Variants of a minibinder against a Streptomyces DUF5133 domain-containing protein

A helical tyrosine, flanked by an aspartate, a threonine and a valine, marked the site studied on this DUF5133 domain-containing protein from Streptomyces. An 80-residue minibinder met it with a set of strands and loops. Every structure and binding outcome described here was predicted by computation, and none was measured.

Target sequence: MLMAHPAVLAHLVEEYEMVAQAHAADPARREPARQRMEDLVYTLCVSTGTRDIESALTAARERLRTAWLGEGEAAARDHQVLSGASK

Starting binder: SLLRRYILLIYAKDKNGNYLPAYYLARMDYESEESPEFKKELEEKIKKGLEELRKEYGSDLRFEAYILSKEGVKPVEFKQ

Predicted complex (target, then binder):
Amino acid sequence: MLMAHPAVLAHLVEEYEMVAQAHAADPARREPARQRMEDLVYTLCVSTGTRDIESALTAARERLRTAWLGEGEAAARDHQVLSGASK
Amino acid sequence: SLLRRYILLIYAKDKNGNYLPAYYLARMDYESEESPEFKKELEEKIKKGLEELRKEYGSDLRFEAYILSKEGVKPVEFKQ
Repeated sequence: MLMAHPAVLAHLVEEYEMVAQAHAADPARREPARQRMEDLVYTLCVSTGTRDIESALTAARERLRTAWLGEGEAAARDHQVLSGASK
Repeated sequence: SLLRRYILLIYAKDKNGNYLPAYYLARMDYESEESPEFKKELEEKIKKGLEELRKEYGSDLRFEAYILSKEGVKPVEFKQ
């Protein structure tokens, strides 16, 4: 299954956390912030193949950790040899 | 409800194929992605998303678009 790219996934997680914090701080601003938050939850769940936001965040963060480890290995190999991958 | 939630998600890449930390996200509530109304709005949202991403990140970008729903993730073909 196609999953969101790590860079986009990281941005989605950051936006979710920002919107969720804003919603919790001001519940009276229900409709715009709540709808955006719900759309982000839905997107994260579909993108990670999970059914709730906590599982989605766990899966997203694990994928980001794995991608970061892969980037570190590629960067180390670039120091020794040229690589075709780029940022 | 008879309406289903679809999310259009557009990713941007630079000219070297590297993904930017940038996306366009739009919600579309329709009974089916087969409806003419869905297809028309999808085209309009794609155009809007590309315009907004180019405005923010420049004109030398490549894009990938996907429809997300409870059935999963499906790529969308479009003219760039």

In the starting model, binder R5 and K70 made backbone hydrogen bonds with that tyrosine, target Y42, while binder R5 and I7 lay against it. Binder R27 formed a salt bridge with target D39, binder L25 rested on target T43, and binder L68 covered target T43 and V46. The binder's Y11, Y19, Y23 and Y66 lined the target's N-terminal stretch, from L2 to E15. This design was the current lead at the outset, and each round was compared with the lead of the moment.

Round 1 tried L9R and gave a large predicted loss. The leucine, on the binder's first strand, had only grazed target T43, yet the arginine variant could not be placed with confidence. A long, charged side chain probably fitted poorly so close to the target's helices.

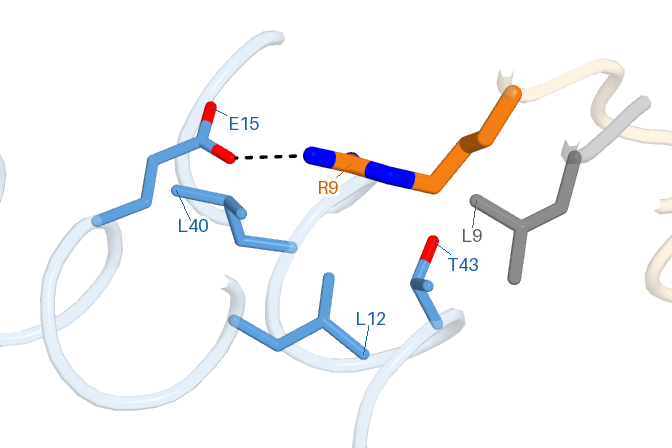
L9R beside target L12, E15, L40 and T43, with the old side chain in gray, the new one in orange and target residues in blue. Each close-up shows one of several predicted models, with close polar atoms joined by dashes; the text follows the consensus of the predictions, so the two can differ.

With L68K in round 2, predicted affinity was far lower. The third-strand leucine had covered target T43 and V46, and lysine left no reliable binding pose. Those methyl-bearing target residues presumably offered little to offset the burial of a positive charge.

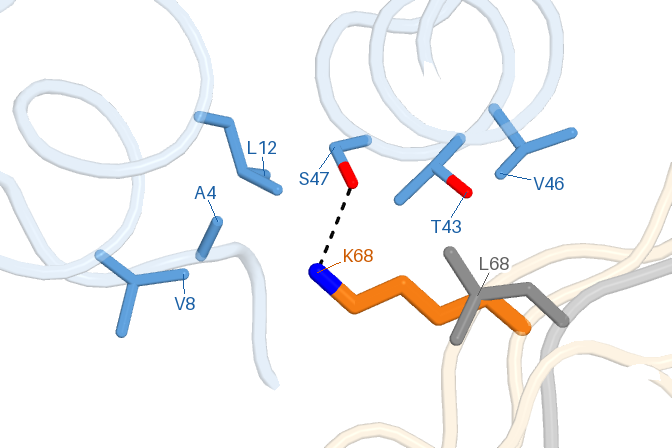
L68K with nearby target residues, including T43, V46 and S47.

In round 3, R27E brought a large predicted loss. Arginine had reached from the second strand to pair with target D39, whereas the glutamate variant had no dependable pose. The mutation likely turned an attraction into a repulsion between carboxylates.

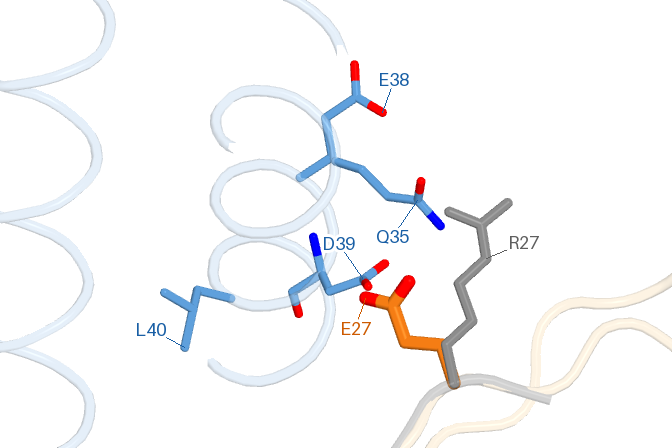
R27E laid onto the earlier pose, near target Q35, E38, D39 and L40.

R5E, in round 4, lowered predicted affinity sharply. The first-strand arginine had leaned on target Y42 and shared a backbone hydrogen bond with it, and with glutamate the complex became uncertain. An added acid near target E38 and D39 was a plausible cause.

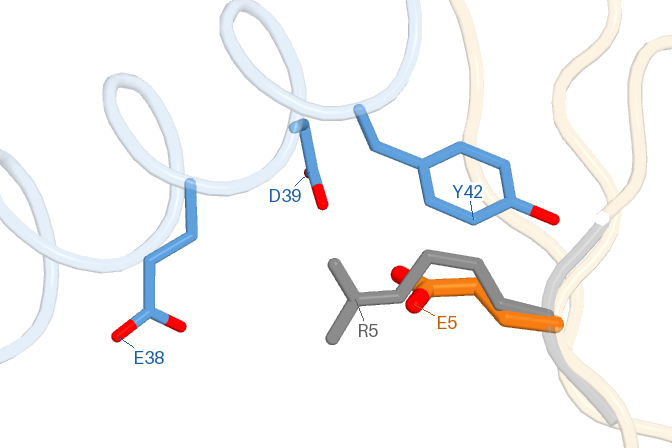
R5E laid onto the earlier pose, near target E38, D39 and Y42.

Round 5 tested R27D, and the predicted loss was large. No trustworthy pose remained once the salt-bridge partner of target D39 was replaced. The shorter acid fared like the longer one, suggesting that charge mattered more than the difference in reach.

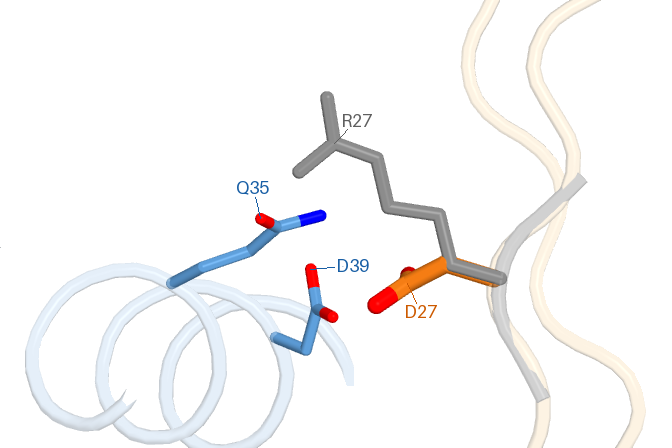
R27D laid onto the earlier pose, near target Q35 and D39.

L68F left predicted affinity about the same in round 6. Phenylalanine covered target T43 and V46 as leucine had, although the binder shifted. The patch seemed to accept a larger nonpolar group without rewarding it, and the current lead kept its leucine.

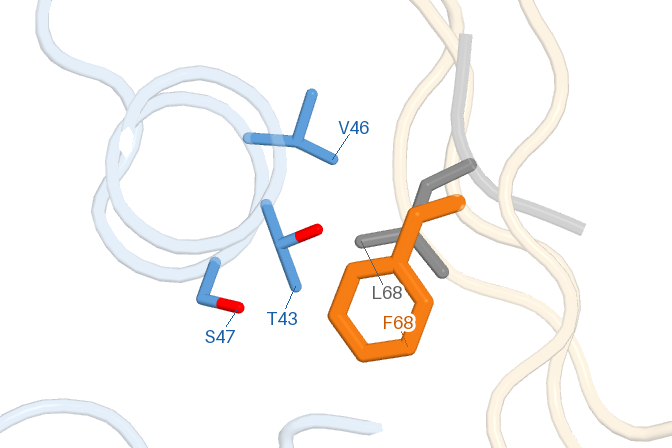
L68F beside target T43, V46 and S47.

Round 7, L68G, produced no clear change in predicted affinity. Glycine only brushed target Y42 and V46, giving up leucine's fuller contact with target T43 and V46. That packing apparently contributed little, which pointed to the added charge as lysine's problem. Glycine was not carried forward.

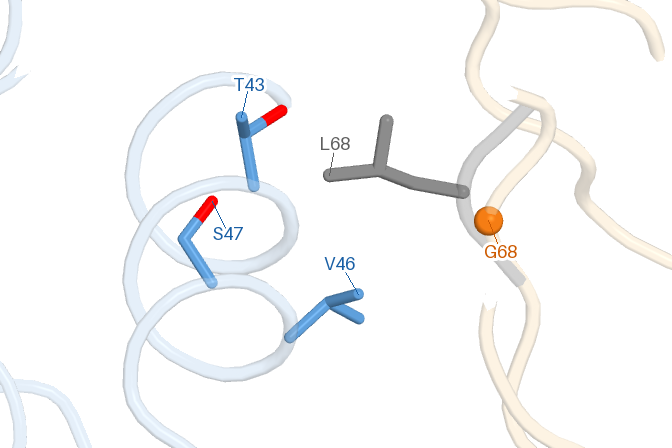
L68G beside target T43, V46 and S47.

Predicted affinity fell steeply with L68R in round 8. Where leucine had sat against target T43 and V46, arginine yielded no credible placement of the binder. Together with lysine, it suggested that this patch rejected long, positively charged side chains.

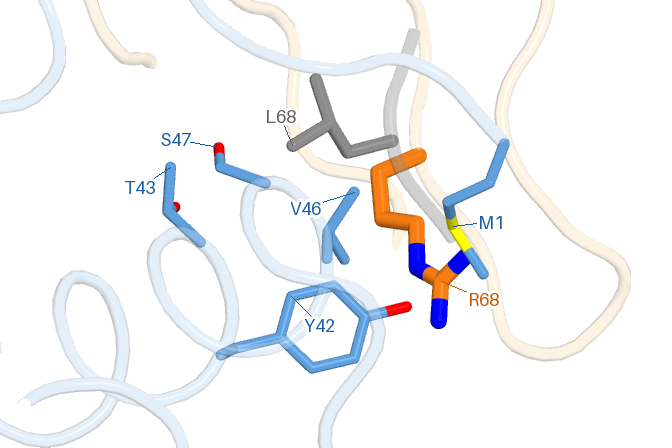
L68R with target M1, Y42, T43, V46 and S47.

Round 9 introduced L25F, a predicted loss. The second-strand leucine had rested on target T43, and the phenylalanine variant's pose was too uncertain to interpret. The rigid ring may have been too bulky for the space against the helix.

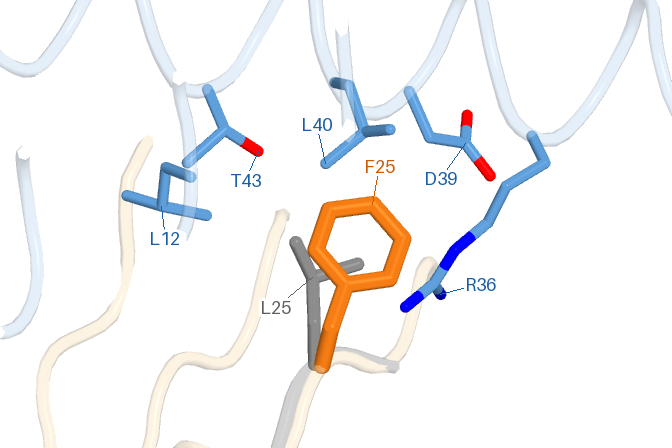
L25F laid onto the earlier pose, among target L12, R36, D39, L40 and T43.

For R27Y in round 10, predicted affinity was much lower. Tyrosine could not reproduce arginine's ionic pairing with target D39, and no convincing complex emerged. Since a neutral replacement also did badly, the salt bridge itself seemed important, beyond any repulsion from the acids.

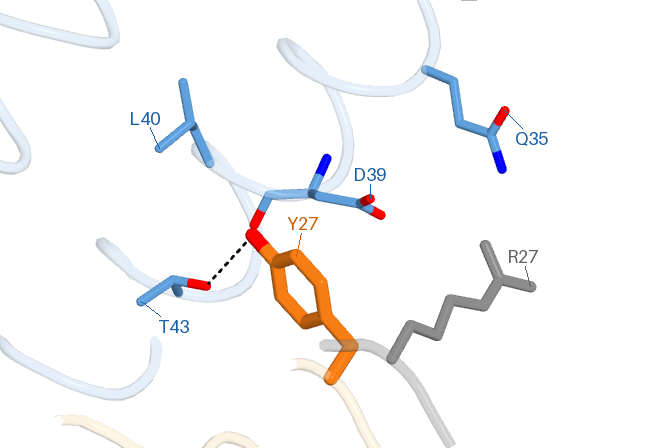
R27Y near target Q35, D39, L40 and T43.

In round 11, L68I was about level with the current lead in predicted affinity. Isoleucine kept the contacts with target T43 and V46 and also reached target Y42. The wider nonpolar contact brought no evident benefit, so the mutation was set aside.

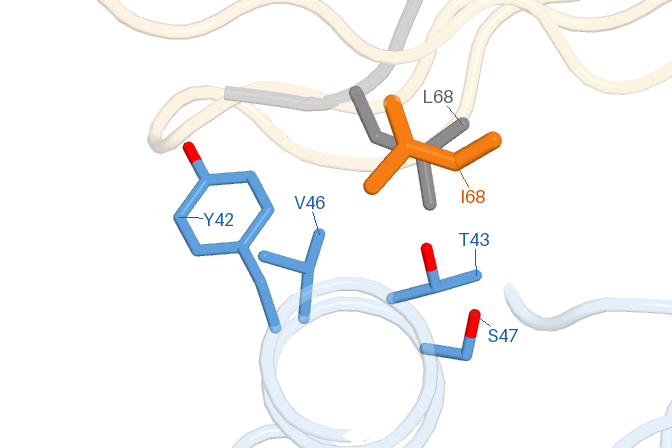
L68I beside target Y42, T43, V46 and S47.

R5A, in round 12, left predicted affinity essentially unchanged. Alanine retained both the packing and the backbone hydrogen bond with target Y42, while the pose shifted and binder Y66 and V73 met target M3. Arginine's charge therefore looked dispensable here, and glutamate had probably done harm through what it added. The current lead stayed as it was.

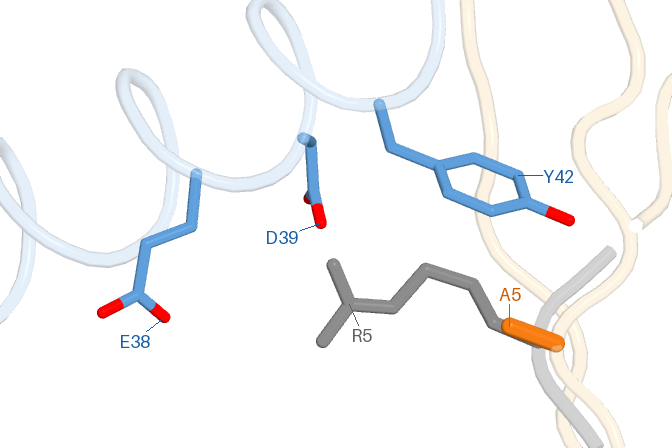
R5A near target E38, D39 and Y42.

A large predicted loss followed L25N in round 13. Leucine's contact with target T43 gave way to a complex that could not be modelled reliably. Asparagine is close to leucine in size, so its polar amide, which is costly to bury without partners, was the likelier culprit.

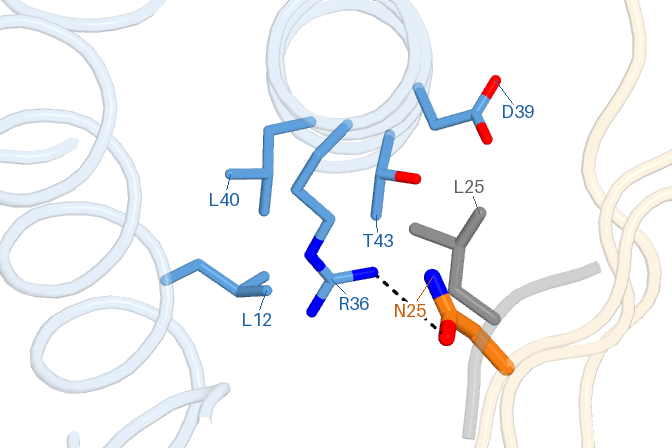
L25N among target L12, R36, D39, L40 and T43.

Round 14 tried L25S, and predicted affinity was lower. The binder had no well-defined pose, perhaps because a small, polar serine could not replace leucine against target T43. The contacts did not explain why serine cost less than asparagine.

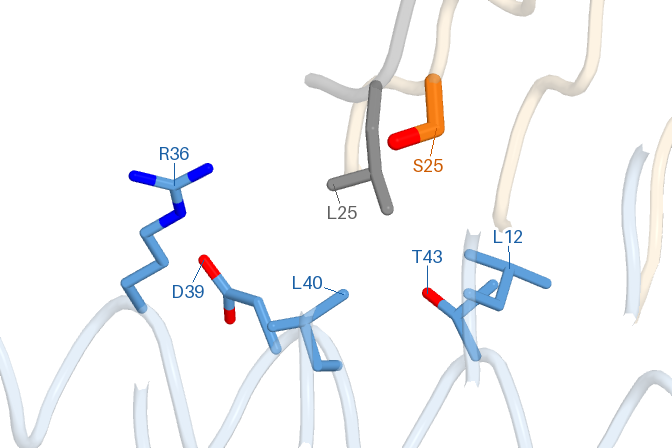
L25S among target L12, R36, D39, L40 and T43.

Round 15 tested Y24I and gave a predicted gain. Neither residue at this second-strand position touched the target steadily, but binder Y19 picked up a contact with target V8. The effect was presumably indirect, perhaps because β-branched isoleucine suits a strand and helped position its neighbours. The Y24I variant became the current lead.

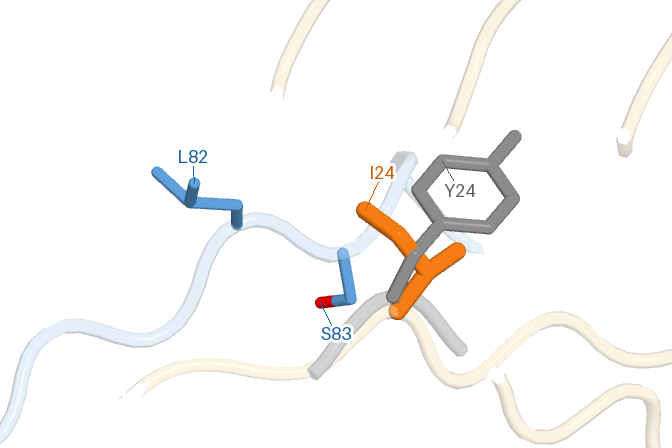
Y24I with the old binder laid onto the new pose, showing target L82 and S83.

With R5Y in round 16, predicted affinity dropped below that of the current lead. Tyrosine still lay against target Y42 and formed a hydrogen bond to target D39, but the backbone hydrogen bond with Y42 was gone. Alanine had kept that bond at no predicted cost, so its loss may explain the difference.

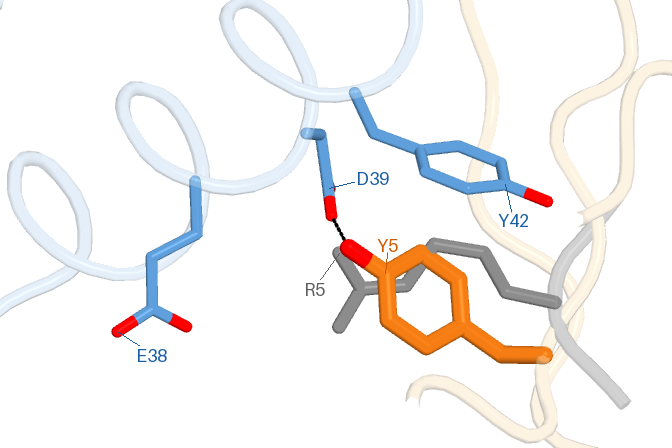
R5Y near target E38, D39 and Y42.

L68H raised predicted affinity in round 17. Histidine preserved leucine's packing against target T43 and V46 and added a hydrogen bond to target S47, while binder V73 came into contact with target V46. A compact, usually neutral ring with polar nitrogens plausibly suited a nonpolar patch bordered by a serine, supplying a bond that phenylalanine could not. L68H joined Y24I in the current lead.

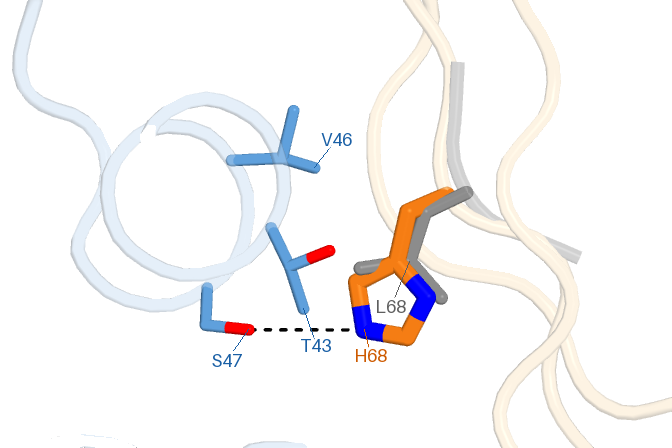
L68H beside target T43, V46 and S47.

In round 18, L20I brought a predicted gain. This loop residue only skimmed target H11, both before and after. Elsewhere, binder L25 gained contact with target R36 and D39, and binder V73 with target L2, while binder Y23 lost its packing against target E15. The local contacts did not explain the gain, though a subtle resettling of the interface might. L20I was added to the current lead.

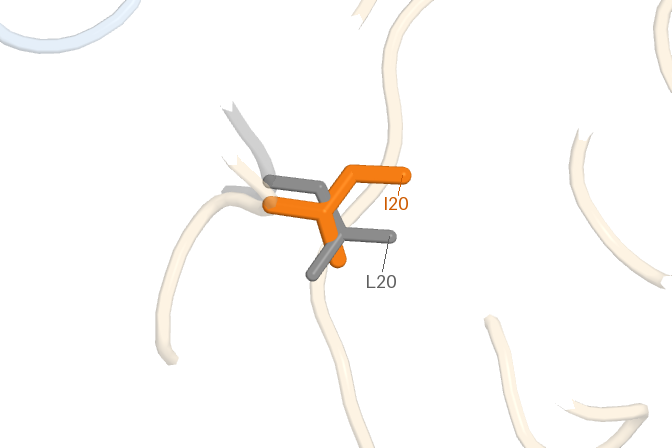
L20I, with no target residue close enough to be drawn.

Round 19 applied L25F to this updated lead, and the result was a predicted loss. Leucine had nestled among target R36, D39, L40 and T43, with a backbone hydrogen bond to R36. Phenylalanine kept those neighbours and reached target L12, but exchanged that bond for one between its backbone and that of target L82.

The pose shifted as well. Binder Y11 moved from target A4 to H11, binder Y19 lost target V8, and binder Y23 lost target L12, while binder A22 and Y23 met target Q80 and H79, respectively. The larger ring seemed to pull the binder's tyrosines out of register, and the new contacts with the target's tail apparently did not compensate. Leucine was retained.

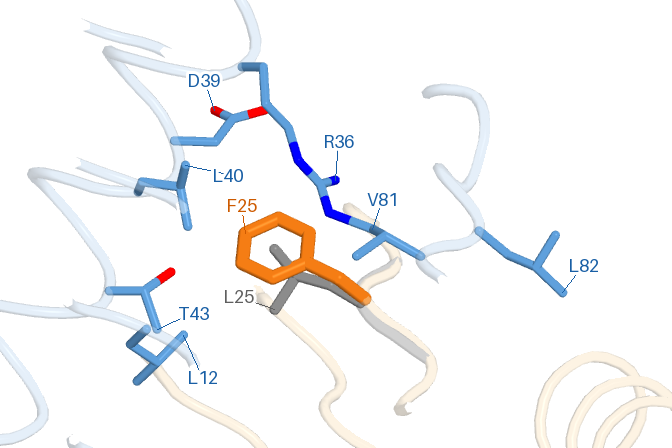
L25F with the old binder laid onto the new pose, showing target L12, R36, D39, L40, T43, V81 and L82.

The best design overall was the lead from round 18, carrying L20I, Y24I and L68H. Its predicted affinity was far higher than that of the start, and its interface was modelled with confidence.

Final binder: SLLRRYILLIYAKDKNGNYIPAYILARMDYESEESPEFKKELEEKIKKGLEELRKEYGSDLRFEAYIHSKEGVKPVEFKQ

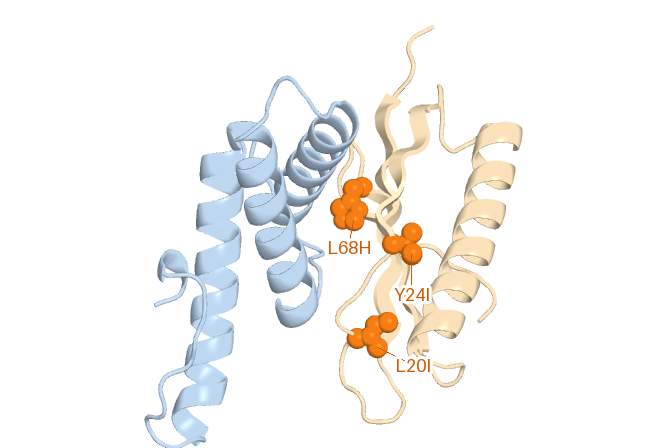
The whole final complex, with the target in pale blue, the binder in pale orange and the side chains that differ from the start as orange spheres.

Taken together, the predictions favored a binder with arginine at position 27 to pair with target D39, and a medium-sized aliphatic residue, leucine, at position 25 against target L40 and T43. At binder position 68 they tolerated glycine and nonpolar side chains but preferred histidine, which both covered target T43 and V46 and bonded to target S47. At binder position 5, arginine or alanine served, each keeping the backbone hydrogen bond with target Y42, a residue also held by binder I7 and K70. Isoleucine was favored at binder positions 20 and 24, apparently for indirect reasons. Binder Y11, Y19, Y23 and Y66 covered the target's N-terminal stretch, although no mutation tested their individual worth.

The predictions disfavored acids at binder positions 5 and 27, which faced the target's own acidic residues, and tyrosine at either place. They also argued against arginine at position 9, lysine or arginine at position 68, and either a polar side chain or a bulky phenylalanine at position 25.